The target is a bacterial two-component response regulator, or possibly one domain of it: MIAVVDDDPFVRDGLKNLLLSIDHNAMTFESAEEFLGAAEKDSVTCVVADVRMGGISGIEMQDRLKSTGFSAPIIFLTAHCDDATRTRALSGGAFAFLCKPFDEDELLASIGSALTSIQRI

The starting design is a 78-residue minibinder: QRRQRLIERKELDEDGEDYILLGYFVFDSESDEDYFSVLYRYYDKKDGKRRIGFANVRKDEDDVEEVVEEEIRSYLAQ

Computed backbone of the complex, before any changes:
């Protein structure tokens, strides 16, 4: 199960539709706080998240998830693509960091690689 | 609890000045019943990459394709 975390309802719709078009179901979350508190985290195999949200940022969410032993890969998809943000995300352990408008090949390859990474030690 | 429903899928080869519109998928928006949620694909002639975008189109809008192309031109005009 892929989790989509973004506070923009239209982006959540778009990402859910994208993932369904490649045969992946998604659960959507309106905020980092909602995802951090969700019981369903244990069934999540990949997280697709925005960096900038109205509450806790996606990078702060990443840091808190790591402190709890959450190990599924996190891919950031965002319009806010300055180099400092990219460096912080990747240094924090993000699997990928992609910018709008998204390169199709990079997006699909990143999702595929993330899902493969959790099938093997 | 609603199933995601694809309303329309178009495969295209619409050649613009700096792009080629490759197609789009139209869904009901889960977030707002007055909108379509549109997933579109295009080729960016300037950098040679295929791109994916999302558009929101009012259901009383006459031309989904025009809204999509306006968004693409906006990105390219940057």
């Amino acid at each position: 199960m892929i989790a989509v975390v973004d506070d923009d309802p239209f982006v959540r719709d778009g990402l859910k539709n994208l993932l369904l078009s490649i045969d992946h179901n998604a659960m959507t979350f309106e905020s980092a706080e909602e995802f951090l508190g969700a019981a369903e985290k244990d069934s999540v195999t990949c997280v697709v998240a925005d960096v900038r949200m109205g509450g806790i940022s996606g990078i702060e969410m990443q840091d808190r998830l790591k402190s709890t032993g959450f190990s599924a890969p996190i891919i950031f998809l965002t319009a806010h693509c300055d180099d400092a943000t990219r460096t912080r995300a990747l240094s924090g352990g993000a699997f990928a960091f992609l910018c709008k408008p998204f390169d199709e090949d990079e997006l699909l390859a990143s999702i595929g690689s993330a899902l493969t990474s959790i099938q093997r030690i | 609890q609603r199933r995601q429903r694809l309303i329309e899928r178009k495969e295209l080869d619409e050649d613009g000045e700096d792009y080629i519109l490759l197609g789009y998928f139209v869904f009901d928006s889960e977030s707002d019943e007055d909108y379509f949620s549109v997933l579109y694909r295009y080729y960016d002639k300037k950098d040679g990459k295929r791109r994916i975008g999302f558009a929101n189109v009012r259901k009383d809008e006459d031309d989904v394709e025009e809204v999509v192309e306006e968004e693409i031109r906006s990105y390219l005009a940057q």

The site has two parts. One is a target helix running from P9 to L18, where nonpolar residues alternate with polar ones such as D13 and N17. The other is the target stretch from P101 to E104, which leads from a loop into an acidic helix. The binder meets both with a β-sheet, a loop and one helix.

Every structure and binding effect described here is computed, and none has been observed experimentally. Each variant is compared with the baseline, the best design so far, and its substitutions carry forward only if it scores above that baseline.

The first variant combines L39H and N56F, on the binder's third and fourth strands. L39 rests against the target's L18, and N56 against its F10. The result is a large predicted loss, and the binder no longer has a reliable pose. A polar ring may suit L18 poorly, or phenylalanine may crowd F10, but the two effects cannot be separated.

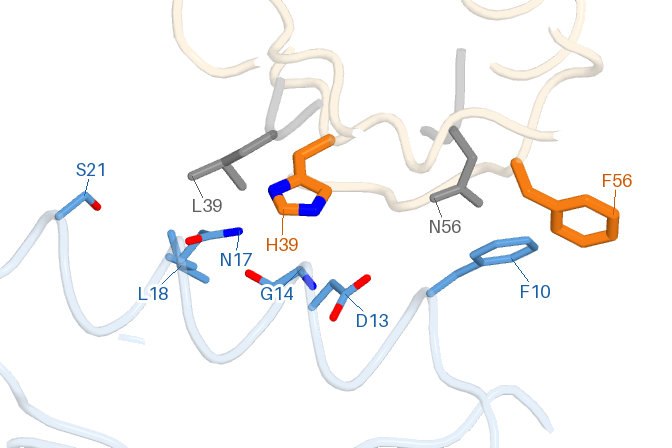
L39H and N56F near the target's F10 and L18, with old side chains in gray, new ones in orange and target residues in blue. In every panel, a dashed line is a polar contact in that particular model; the text goes by what most predictions agree on, which may be fewer bonds.

Next come F27L and F54W. F27, on the binder's second strand, touches the target's N17, while F54, on the fourth, lies across G14, L15 and L18. This variant scores far below the baseline, with no dependable placement on the target. Glycine leaves a hollow in the helix surface, and one that fits phenylalanine may be too tight for tryptophan, though the smaller residue at 27 could also contribute.

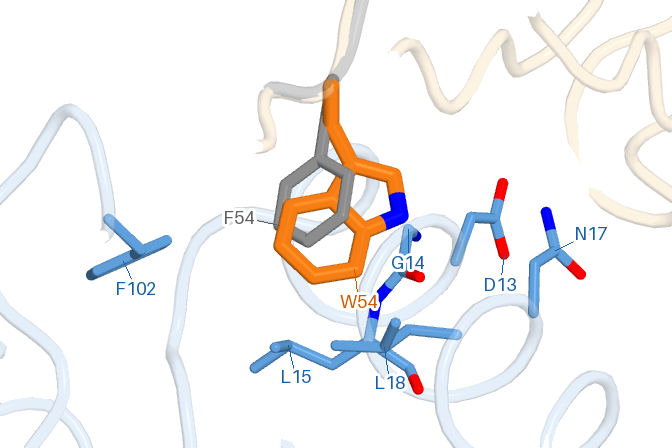
F54W laid onto the earlier design's pose, beside the target's G14, L15 and L18.

D32V replaces a binder loop aspartate that leans on the target's F10. The modelled interaction gets stronger, and this becomes the baseline. Valine reaches both P9 and F10, and the binder's S37 picks up a hydrogen bond to the target's D13, although S31 loses one. Those two nonpolar rings probably make better neighbors for a hydrocarbon than for a carboxylate, which is costly to pull away from water.

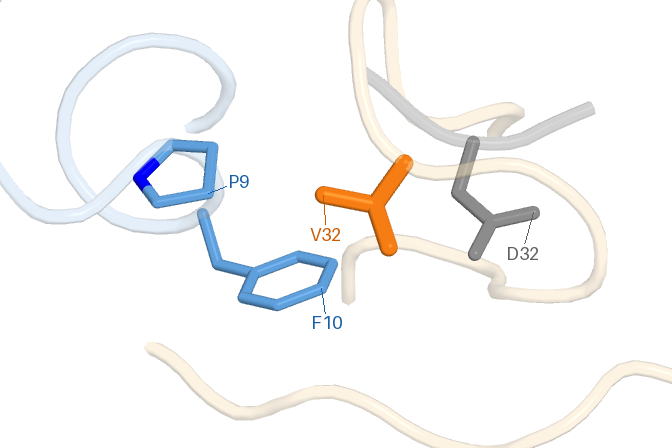
D32V with the target's P9 and F10.

In the binder's helix, Y75 sits against the target's P101. Substituting it, as Y75L, brings a predicted loss. Leucine finds no lasting contact, and the binder's Y42 and R51 slip off P101 and F102 respectively. Aromatic rings stack well on proline, so tyrosine may help hold this whole edge in place.

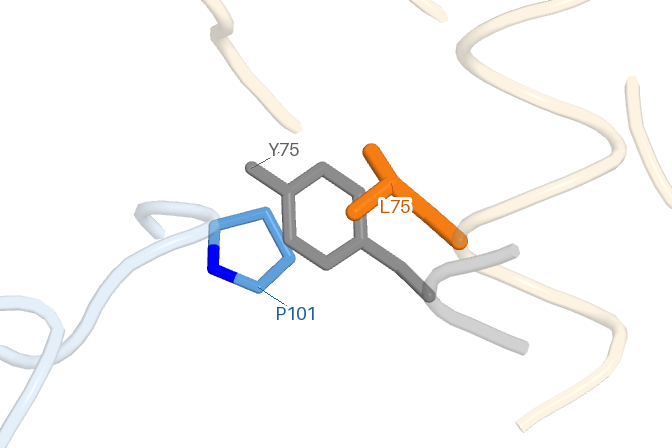
Y75L and the target's P101.

F27W and F54N are tried together. In the current baseline, F27 touches the target's D13 and N17, and F54 nestles among V11, G14, L15 and F102. The modelled interaction gets much weaker, and no convincing pose remains. A small amide would fill that nonpolar pocket poorly, which makes F54N the natural suspect, although this pair alone cannot establish it.

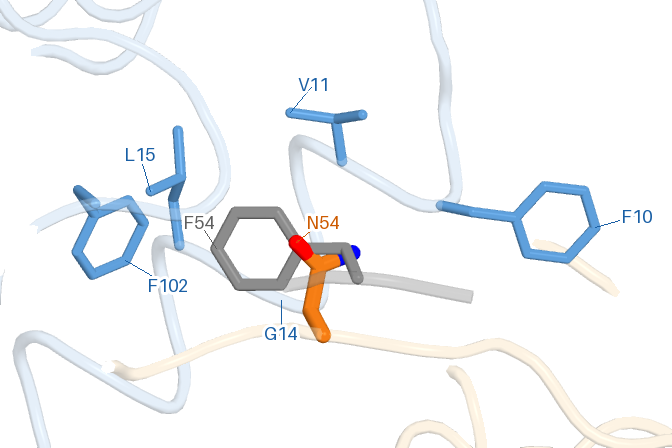
F54N among the target's V11, G14, L15 and F102.

Another variant pairs E30P with Y75E. The binder's E30, in the loop, has no stable contact at this stage, while Y75 has its contact with the target's P101. The pair scores below the baseline. P30 now touches the target's D13, and E75 lies against K100 instead of P101. The binder's Y42 and R51 lose the same contacts as with Y75L, which hints that the missing tyrosine is again part of the cost.

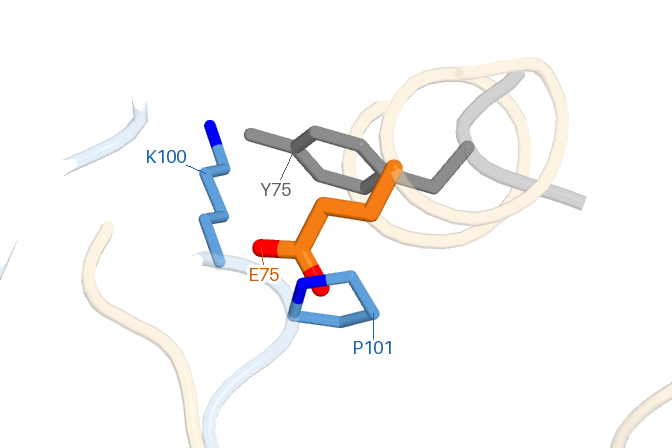
Y75E with the target's K100 and P101.

Y35L and K49S alter opposite parts of the interface. The binder's Y35, on the third strand, meets the target's F10, and K49, on the fourth, forms a salt bridge with D103. A large predicted loss follows, leaving the binder's position uncertain. Giving up the aromatic contact, the charge pair or both could account for it.

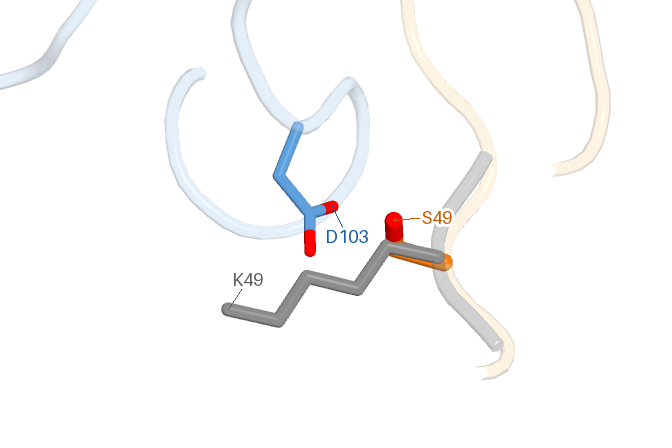
K49S beside the target's D103.

F54Y adds just a hydroxyl to the binder ring that sits among the target's V11, G14, L15 and F102. The modelled interaction weakens. Tyrosine keeps all those neighbors and gains a hydrogen bond involving the backbone with the target's K100, but the binder's S37 lets go of D13, and L39 of G14. Accommodating the hydroxyl may shift the sheet enough to cost more than the new bond returns.

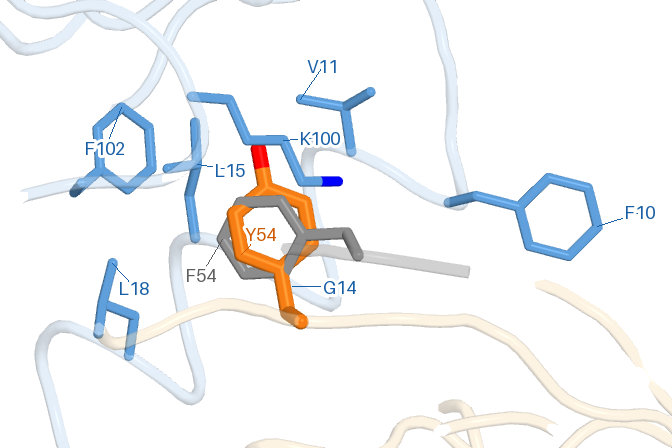
F54Y with the target's V11, G14, L15, K100 and F102.

N56I puts a branched hydrocarbon where the binder's asparagine touches the target's F10. It scores far below the baseline. Isoleucine still touches F10, and the only contact lost is between the binder's S37 and the target's D13, so the contacts do little to explain a drop this size. Together with the earlier N56F variant, it suggests that there is little room here.

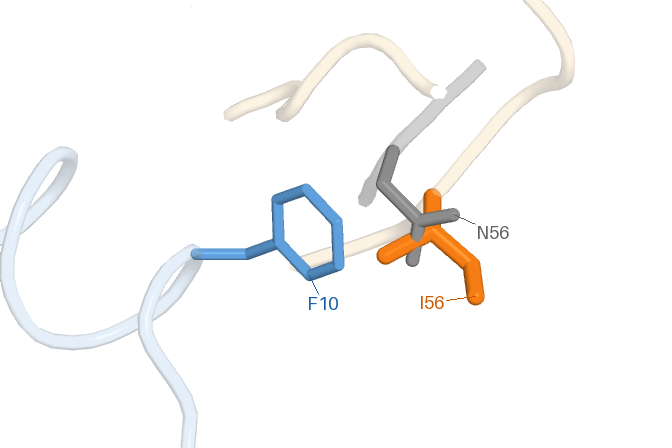
N56I next to the target's F10.

The binder's R51, on the fourth strand, hydrogen-bonds to the backbone of the target's P101 and lies along F102. With R51Q there is a large predicted loss, and the binder fails to settle into a clear pose. Glutamine is shorter and has less hydrocarbon to offer, so it may cover this nonpolar patch poorly.

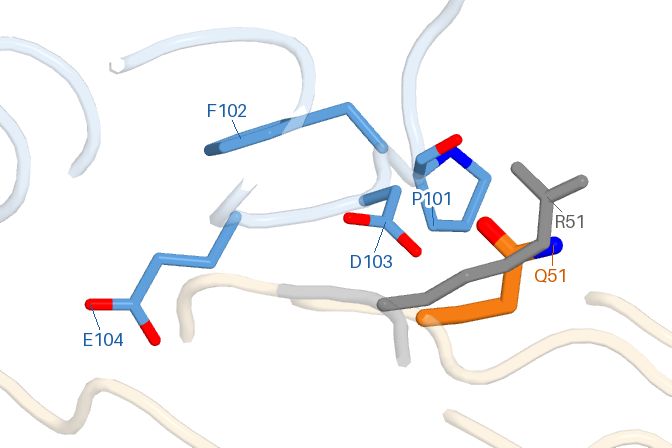
R51Q near the target's P101, F102, D103 and E104.

F27W now appears alone, enlarging the binder ring that touches the target's D13 and N17. It scores below the baseline. Tryptophan additionally reaches G14, but the binder's S37 loses some contact with D13, perhaps because the larger ring intrudes. This loss is milder than that of F27W with F54N, which points to F54N as the reason that pair fell so far.

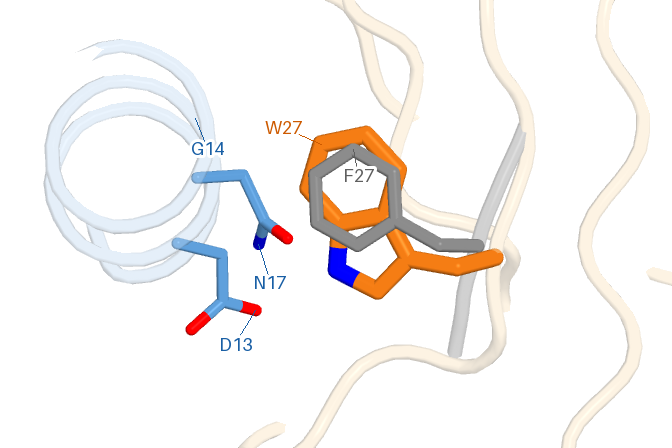
F27W against the target's D13, G14 and N17.

S31N and N56G change a binder loop serine that only grazes the target's P9, and the asparagine beside F10. The outcome is a predicted gain, and both substitutions join the baseline. N31 settles against P9 and D13 and hydrogen-bonds to the latter, while G56 hardly reaches F10. The longer polar side chain may anchor the loop, and glycine may give F10 room, but neither is tested alone. The gain comes even though the binder's K49 and R50 lose contacts with the target's D103 and E104.

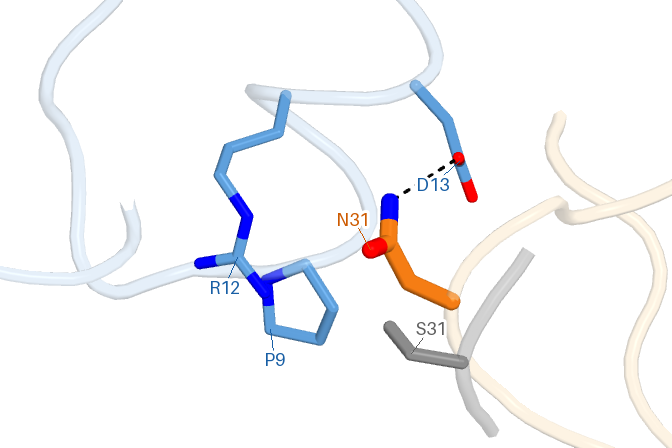
S31N with the target's P9, R12 and D13.

The following variant carries N31E and R51K. The binder's N31 has its contacts with the target's P9 and D13, and R51 its backbone hydrogen bond and packing at P101 and F102. The modelled interaction is essentially unchanged, so the baseline stays. E31 trades the D13 bond for a salt bridge to R12, but also approaches the target's own acidic E30, and these effects may cancel. K51 keeps the packing without the hydrogen bond, suggesting that the bond is dispensable.

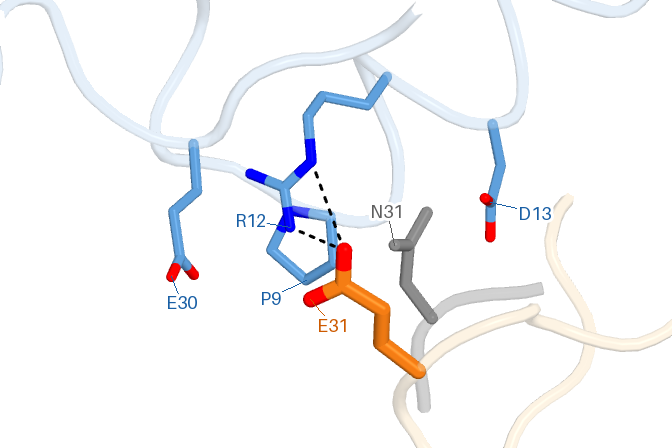
N31E among the target's P9, R12, D13 and E30.

R51L and I52L are neighbors on the binder's fourth strand. R51 covers the target's P101 and F102, while I52 touches L18, F102 and E104 and makes a backbone-to-backbone hydrogen bond with F102. This variant scores above the baseline and takes its place. L52 keeps the contacts of isoleucine, and L51 keeps the packing but drops the hydrogen bond. Arginine, lysine and leucine all offer more hydrocarbon than glutamine, which may be what position 51 needs. The gain could still come from either leucine.

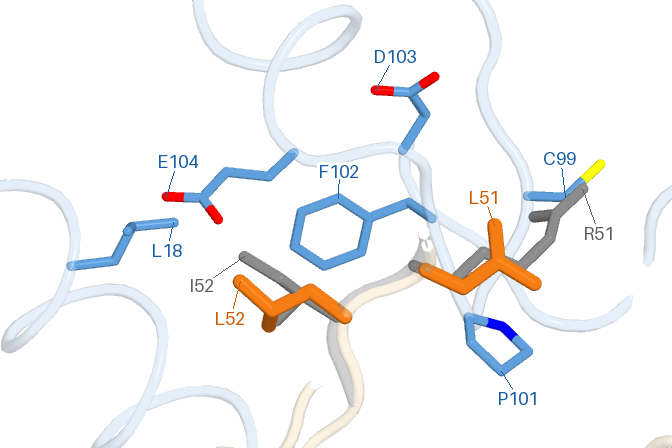
R51L and I52L with the target's L18, P101, F102 and E104.

R3Y and D62K affect binder loop residues that have no regular contact with the target. The modelled interaction gets weaker. Neither new side chain engages the target, yet the binder's Y42 loses P101 and L52 loses L18. Any effect is presumably indirect, and the contacts do not reveal its cause.

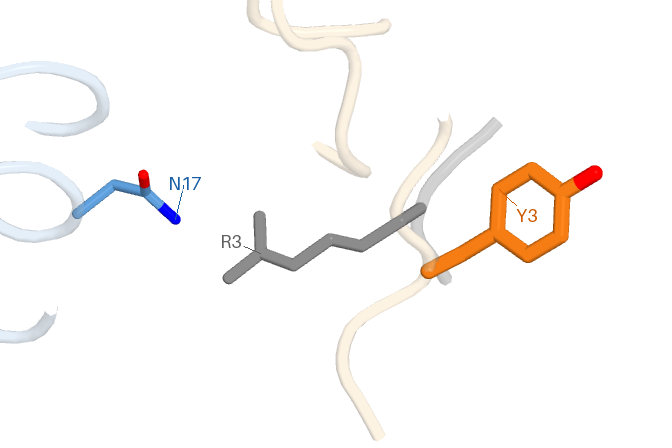
R3Y, shown with the target's N17.

S29T and Y75V involve a binder loop serine that hydrogen-bonds to the target's D13, and the tyrosine on P101. Together they give a predicted loss. Both contacts survive, but the binder's E30 loses its backbone hydrogen bond to D13, and S37 its packing there. Threonine's extra methyl may disturb the loop, or valine may be a poor stand-in for the ring, as the other replacements at 75 seem to be.

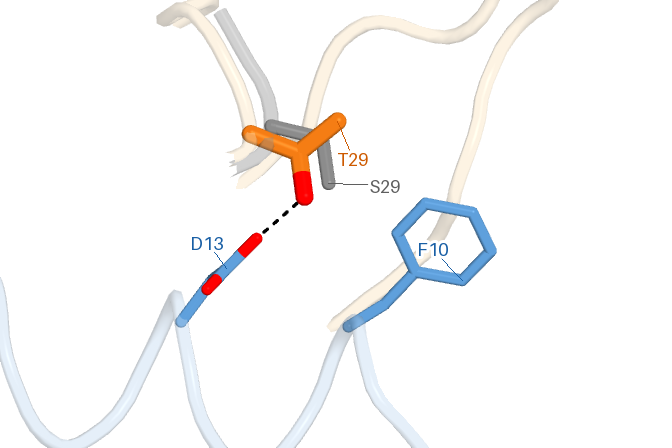
S29T near the target's F10 and D13.

R41E reverses the charge of a residue on the binder's third strand that forms a salt bridge with the target's E104. The variant scores below the baseline. Two carboxylates now sit close together, and the binder's L52 loses touch with L18. Turning attraction into repulsion is the likely explanation.

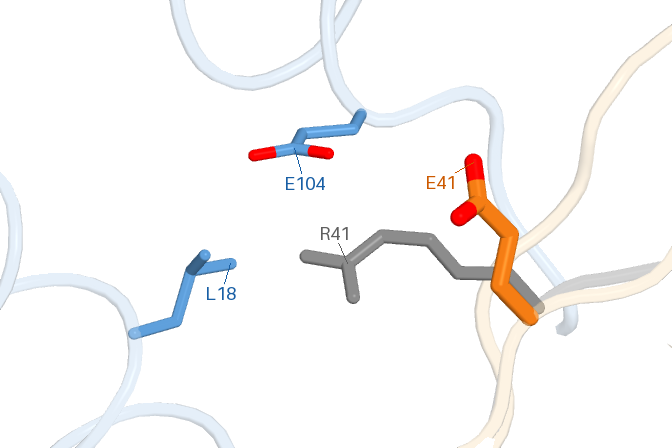
R41E with the target's L18 and E104.

F27I and L39W shrink one binder side chain and enlarge another. F27 lies on the target's D13 and N17, while L39 by now only brushes G14, N17 and L18. The modelled interaction is weaker. I27 scarcely reaches N17, and W39 contacts L18 while the binder's L52 loses it. Tryptophan may simply displace an existing contact, leaving nothing to make up for the ring removed at 27.

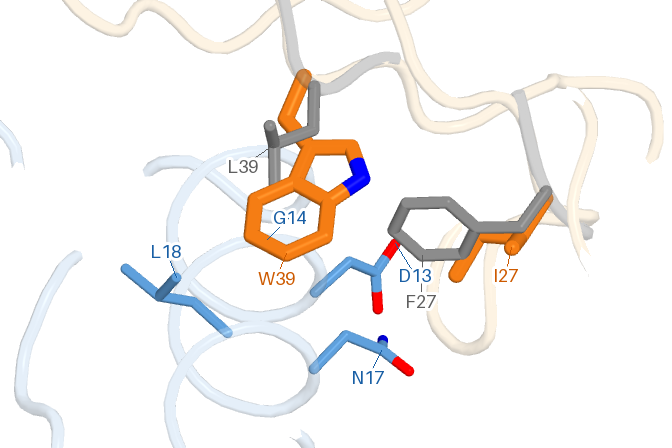
F27I and L39W along the target's D13, G14, N17 and L18.

S37N comes with L52H. The binder's S37, on the third strand, hydrogen-bonds to the target's D13, and L52 spans L18, F102 and E104. This is a large predicted loss. N37 touches F10 instead of D13, H52 keeps its backbone bond but loses L18, and the salt bridge from the binder's R41 to E104 disappears. Both polar and nonpolar contacts suffer, so either substitution could be responsible.

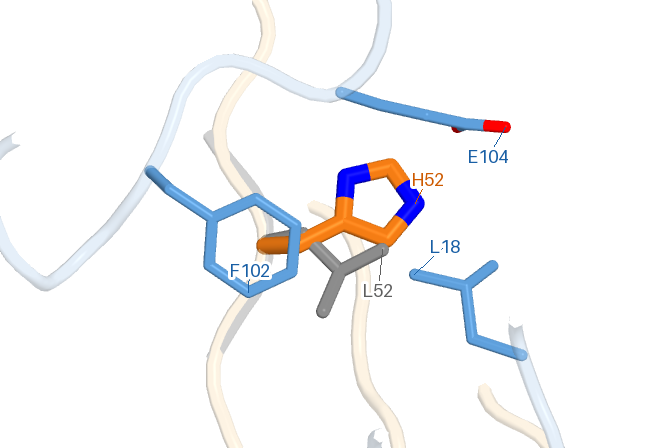
L52H with the target's L18, F102 and E104.

The best design overall is the one reached with R51L and I52L, which also carries S31N, D32V and N56G. It scores far above the starting design, and its interface is predicted with confidence.

Its sequence is: QRRQRLIERKELDEDGEDYILLGYFVFDSENVEDYFSVLYRYYDKKDGKRLLGFAGVRKDEDDVEEVVEEEIRSYLAQ

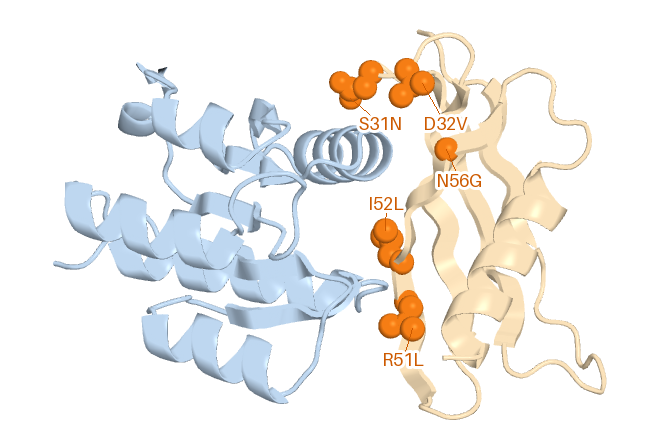
The final complex, with the target in pale blue, the binder in pale orange and the side chains that differ from the start as orange spheres.

For this target, the predictions favor a nonpolar center with a precise fit. The binder's F54 fills the pocket formed by V11, G14, L15 and F102, and no larger or more polar replacement tried does as well. Leucines at 51 and 52 cover the target's P101, F102 and L18, with the backbone of 52 bonded to F102. The binder's Y42 and Y75 flank P101, and its V32 and Y35 cover F10, with valine also reaching P9. Phenylalanine is the preferred residue at 27, over the target's N17.

Around that center, the predictions favor small hydrogen-bonding side chains at binder positions 29, 31 and 37, facing the target's D13, and a positive charge at 41, facing E104. They disfavor bulk at 56, glutamine at 51, an acid at 32 or 41, and removal of the ring at 75. An added contact appears to help only when it leaves the surrounding fit intact.